The target is a bacterial HMA domain-containing protein.

Target sequence: MKRVIEVEGMCCERCAERAEKKLRLLDGVSGAKANFKKGVIFVETELPDEALSACVTEAGFTVKCIRERRGLFG

Starting nanobody, numbered sequentially along the chain like the target: EVQLVESGGGLVQAGGSLGLSCSASGLVSSLSSTGWYRQAPGKQREFVARIFKSGYLLYADTVKGRFTISRDNAKNTVYLQMNSLKPEDTAVYYCSSIDTGNRLYWGQGTLVTVSS

All structures and binding effects described here come from computation rather than measurement.

The first step mutates I to L at position 98 in the binder's CDR3, where isoleucine rests against A54 and T57 on a target helix. Binding is evaluated for this mutation, which is predicted to help greatly. L98 keeps the contact with A54 and gives up the one with T57, so the gain does not come from touching more residues. Leucine branches one carbon farther from the backbone than isoleucine, and that shape may sit more comfortably against the small alanine. This variant becomes the current lead.

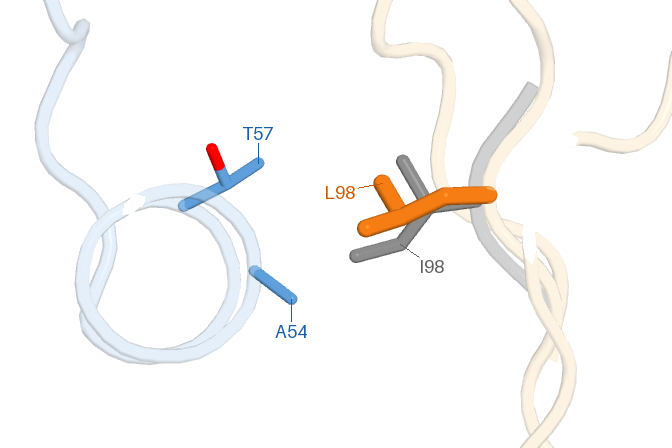
I to L at binder position 98 beside target A54 and T57, with the old side chain gray, the new one orange and target residues blue. Here and below, any dashes link polar atoms that lie close in one sampled model; the text follows the consensus of the predictions, so the two can differ.

The next step changes F to I at position 52 in CDR2, whose phenyl ring lies against the target's helical residues E50, A51 and A54. Introduced into this binder, the mutation is a major setback for predicted binding. The model no longer places the binder on the target with confidence. Two alanines make a low patch of helix that a flat ring can cover, and a shorter, branched side chain probably covers it poorly.

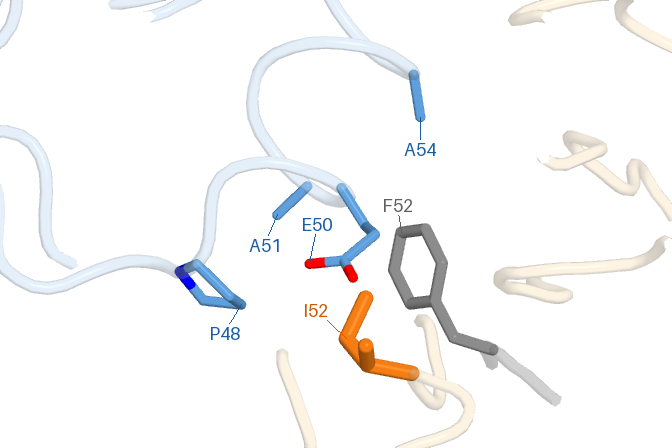
F to I at binder position 52, with target P48, E50, A51 and A54.

The same ring, still against the target's E50, A51 and A54, is then changed from F to Y. Should the binder carry this mutation, its affinity is expected to fall steeply. No reliable arrangement of the complex emerges. Tyrosine adds only a hydroxyl, which suggests that the site lacks either room for that group or a partner to repay the cost of removing its water.

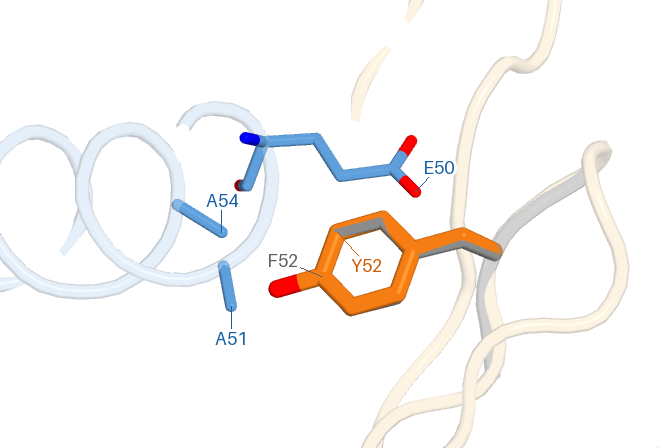
F to Y at binder position 52, superimposed on the earlier design's pose, with target E50, A51 and A54.

F to W at position 52 puts a fused double ring in place of the phenyl that meets the target's E50, A51 and A54. By prediction, this may render the binder far less potent than the current lead. Its placement on the target is uncertain. Aromatic character alone does not seem to suffice, and the indole may be too broad for the space.

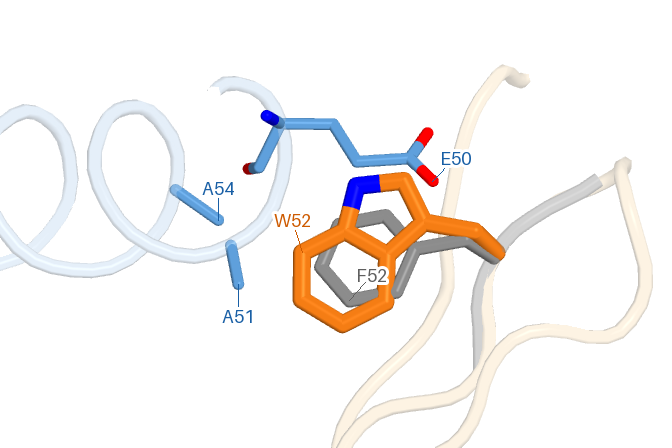
F to W at binder position 52, overlaid on the earlier design's pose, with target E50, A51 and A54.

The R to G variant at position 50 is built from the current lead, replacing a CDR2 arginine that only grazes the target's A54. Toward the target, it is predicted to be much the weaker binder. No dependable bound structure is found, a result that so faint a contact does not explain. Arginine may support neighboring binder side chains, or its positive charge may suit a site that carries several acidic residues. Glycine would offer neither benefit.

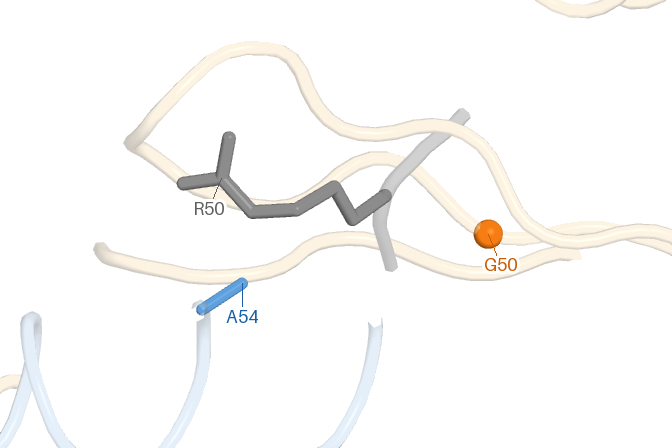
R to G at binder position 50, with target A54.

Another step changes F to M at position 52, exchanging the ring that covers the target's E50, A51 and A54 for a flexible thioether chain. Binding is computed for this mutation, which hurts it severely. The model cannot settle on a binding geometry. Methionine is hydrophobic and adaptable, but it presumably cannot stand in for a rigid, flat face. The current lead retains F52.

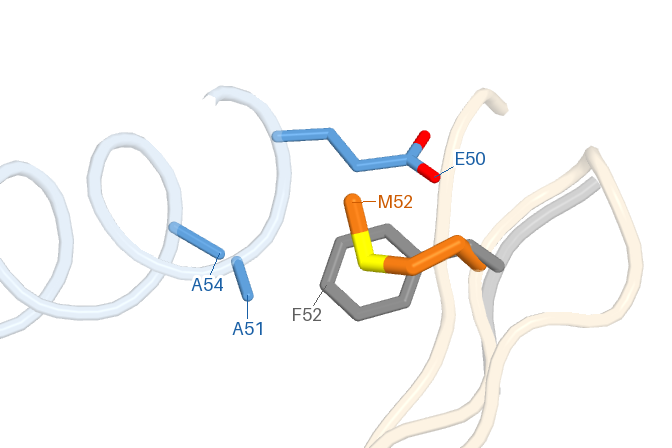
F to M at binder position 52, laid over the earlier design's pose, with target E50, A51 and A54.

Farther along CDR2, Y to F at position 56 alters a residue that leans on L47 and P48 in a target loop. Introduced into this binder, the mutation is an improvement for predicted binding. F56 keeps both contacts and, in this model, also reaches the target's A51. All three partners have nonpolar side chains, and the tyrosine made no hydrogen bond to the target, so shedding the hydroxyl plausibly gives a better match. The current lead now carries L98 and F56.

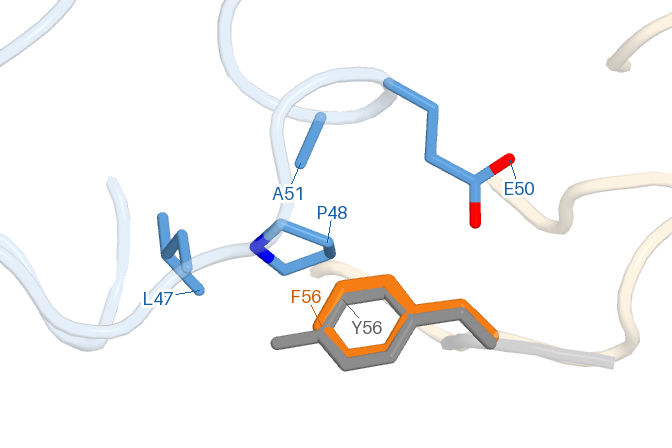
Y to F at binder position 56, with target L47, P48, E50 and A51.

S to A at position 54 changes the CDR2 serine that forms a hydrogen bond with the target's E50. Should the binder carry this mutation, its computed affinity will drop sharply. The complex can no longer be modelled with confidence. Alanine is close to serine in size but has no hydroxyl to offer a carboxylate, so the lost hydrogen bond is the likely cause.

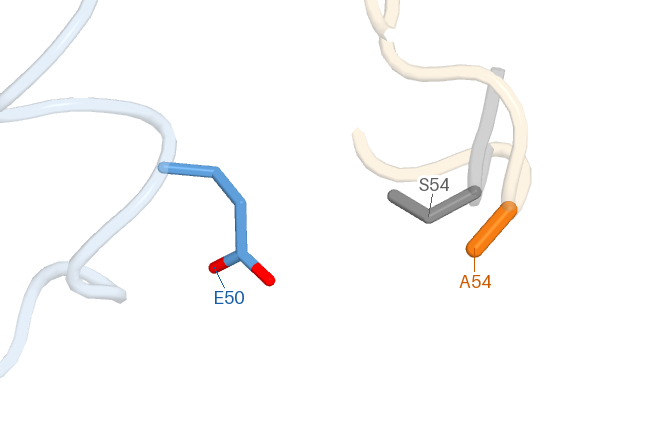
S to A at binder position 54, with target E50.

S to Q at position 54 replaces that same partner of the target's E50 with a longer side chain ending in an amide. This may leave the binder much less potent than the current lead, according to the prediction. No convincing pose is obtained. Glutamine can donate hydrogen bonds, but it holds its donor farther out and has more flexibility to lose. Taken with the alanine result, this suggests that the position needs a donor on a short side chain, and S54 stays.

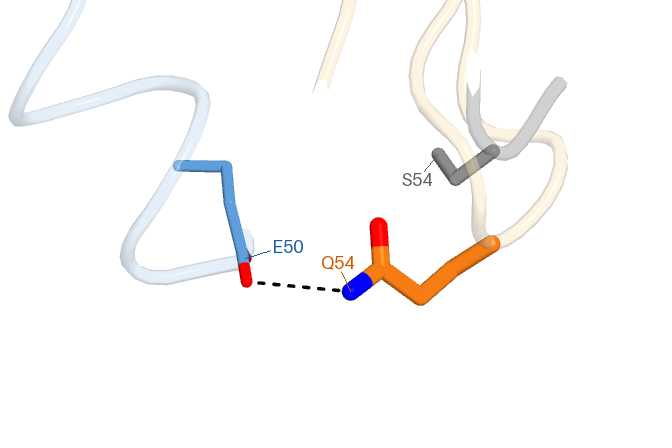
S to Q at binder position 54, with target E50.

The K to S variant at position 53 is built next, replacing a CDR2 lysine that has no lasting contact with the target. It is predicted to be a stronger binder than the current lead. The new serine makes no consistent contact either, so the contacts do not account for the gain. The position lies between the binder's F52 and S54, and a small residue may help the loop present those two. S53 joins L98 and F56 in the current lead.

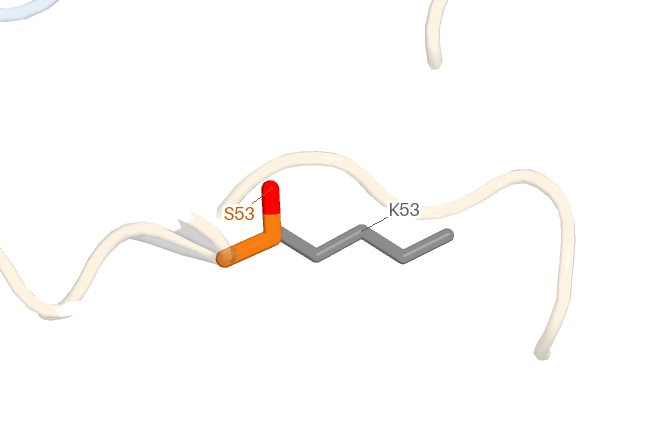
K to S at binder position 53, with no target residue near enough to be drawn.

R to E at position 50 reverses the charge of the binder residue that brushes the target's A54. Binding is evaluated for this mutation, which is predicted to hurt it badly. The binder has no well-defined position on the target. A carboxylate could be unwelcome near an acidic surface, but uncharged glycine fares poorly too, so the simpler inference is that arginine supplies something both lack, whether reach or positive charge.

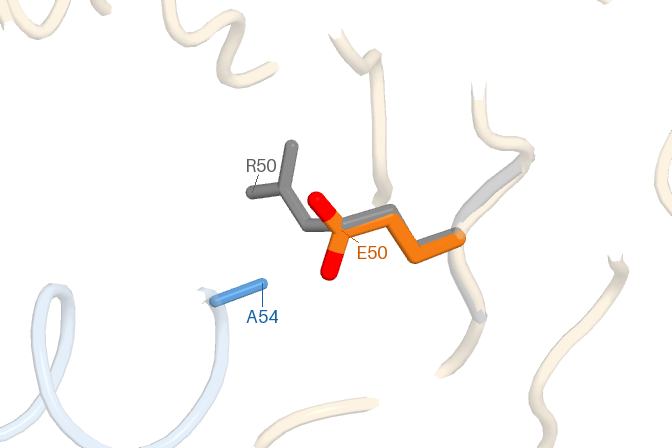
R to E at binder position 50, superimposed on the earlier design's pose, with target A54.

In CDR3, N to S at position 102 shortens a residue that makes only glancing contact with the target's S53 and T57. Introduced into this binder, it is a large setback for modelled binding. The docking becomes uncertain, and those light contacts hardly explain why. Asparagine often stabilizes turns, so it may be helping to shape the loop.

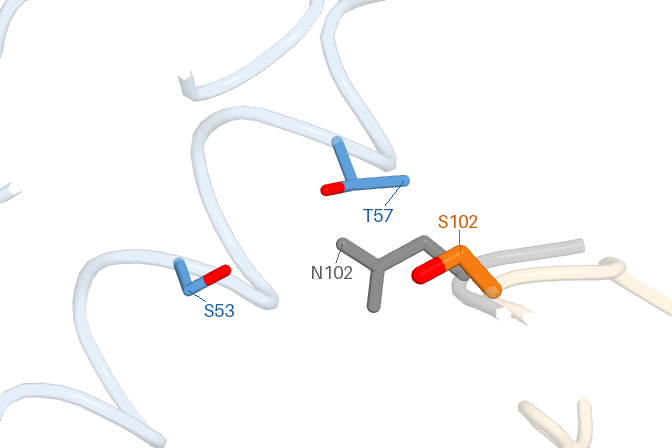
N to S at binder position 102, with target S53 and T57.

L to A at position 58 trims a CDR2 side chain nestled among the target's L26, L47 and A51. Should the binder carry this mutation, its affinity is expected to fall a long way. The model finds no trustworthy complex. Leucine spans nonpolar residues from two target loops and a helix, and a lone methyl group would probably leave a gap in that cluster.

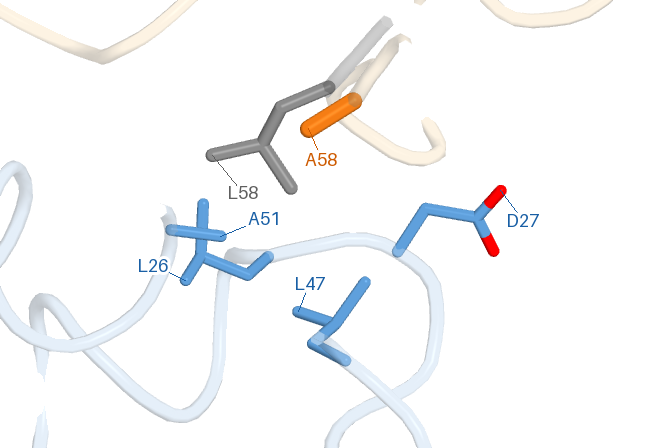
L to A at binder position 58, with target L26, D27, L47 and A51.

F to Y at position 52 is now tried in a binder that has gained F56 and S53, with the phenyl ring still lying on the target's E50, A51 and A54. The prediction is that it may render the binder far less potent than the current lead. Once again the pose is unresolved. The nearby mutations do not appear to have made the site any more tolerant of a hydroxyl.

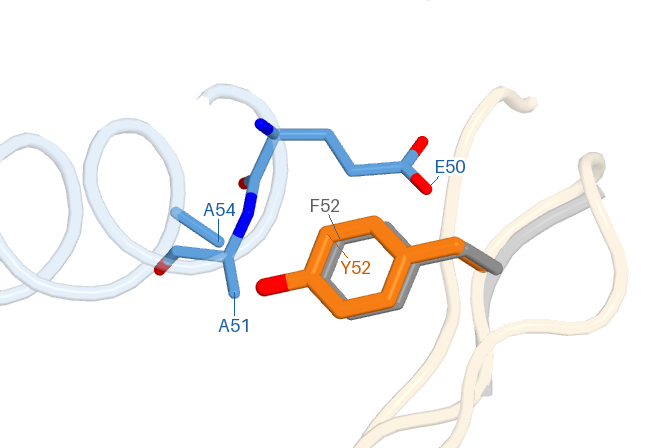
F to Y at binder position 52, overlaid on the earlier design's pose, with target E50, A51 and A54.

The F to Y variant at position 56 restores the starting residue where, in the current lead, phenylalanine touches the target's L47 and P48. It is computed to be the weaker binder by a wide margin. Y56 touches the same two residues, so the difference seems to lie in the hydroxyl rather than in which partners are reached. The exchange has now favored phenylalanine in both directions, consistent with a patch that prefers a wholly nonpolar ring. F56 is kept.

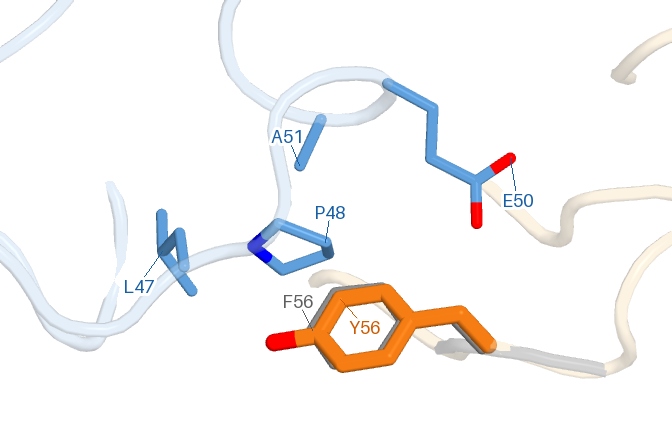
F to Y at binder position 56, with target L47, P48, E50 and A51.

In CDR1, V to T at position 28 changes a residue that has no persistent contact with the target. Binding is evaluated for this mutation, which is predicted neither to help nor to hurt appreciably. T28 also stays clear of the target. The two side chains are nearly the same shape, and away from the interface their difference in polarity probably matters little. The current lead keeps V28.

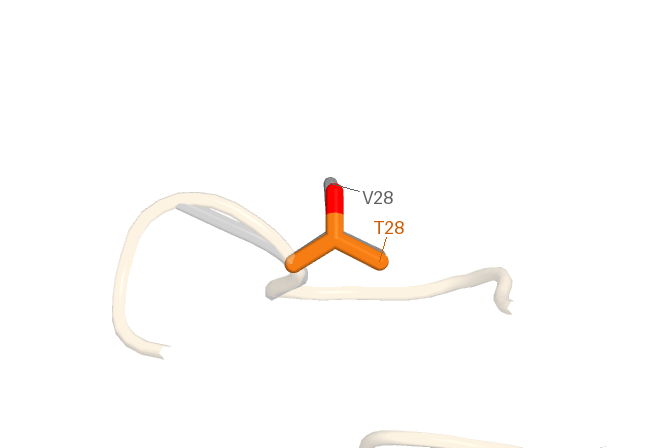
V to T at binder position 28, with no target residue close enough to be shown.

F to M at position 52 is revisited in the current lead, again replacing the ring set against the target's E50, A51 and A54. Introduced into this binder, it is a severe setback for predicted binding. As before, no credible bound arrangement results. With smaller, larger, more polar and more flexible replacements all disfavored, the site appears to select the particular size and flatness of phenylalanine.

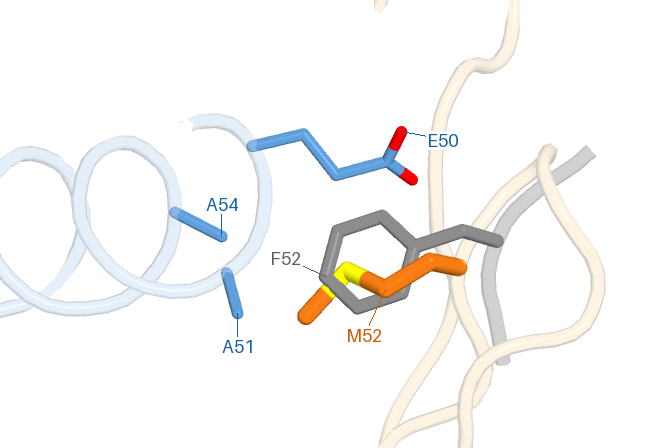
F to M at binder position 52, with target E50, A51 and A54.

The best design overall carries three mutations: I to L at position 98, Y to F at position 56 and K to S at position 53. It is predicted to bind far better than the starting nanobody, and its interface is modelled with confidence.

Final sequence: EVQLVESGGGLVQAGGSLGLSCSASGLVSSLSSTGWYRQAPGKQREFVARIFSSGFLLYADTVKGRFTISRDNAKNTVYLQMNSLKPEDTAVYYCSSLDTGNRLYWGQGTLVTVSS

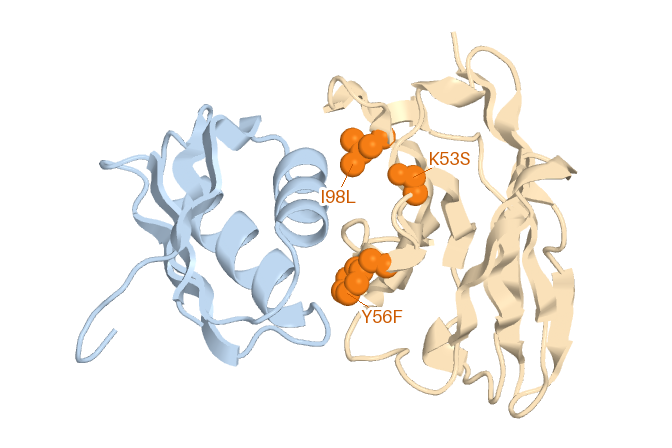
The whole final complex, with the target pale blue, the binder pale orange and the side chains that differ from the start as orange spheres.

For this target, the predictions favor a binder whose CDR2 lays closely fitted nonpolar side chains over a patch of leucines, alanines and a proline. The binder's F52 covers the target's E50, A51 and A54, its F56 meets L47 and P48, and its L58 bridges L26, L47 and A51. From CDR3, leucine is preferred to isoleucine at position 98, against the target's A54. Beside this patch, the binder's S54 provides a short hydrogen-bonding partner for the target's E50. The predictions also favor R50, S53 and N102 in the binder, although their slight or absent contacts leave the reasons open.

Residues that were never mutated complete the modelled interface, so their individual worth is untested. The target's E58 forms a salt bridge with the binder's R45 and is flanked by its Y37, L104 and W106, while the binder's F47 rests on the target's L26. The target's D27 pairs with the binder's K64 and makes a backbone hydrogen bond with its Y59. The binder's D61 has a backbone hydrogen bond to the target's L25, though it also brings a like charge close to D27.

The predictions argue against adding a hydroxyl to the binder's ring at 52 or 56, making 52 larger or aliphatic, shrinking 58 to alanine, removing or lengthening the donor at 54, and treating R50 or N102 as dispensable because they touch the target so lightly.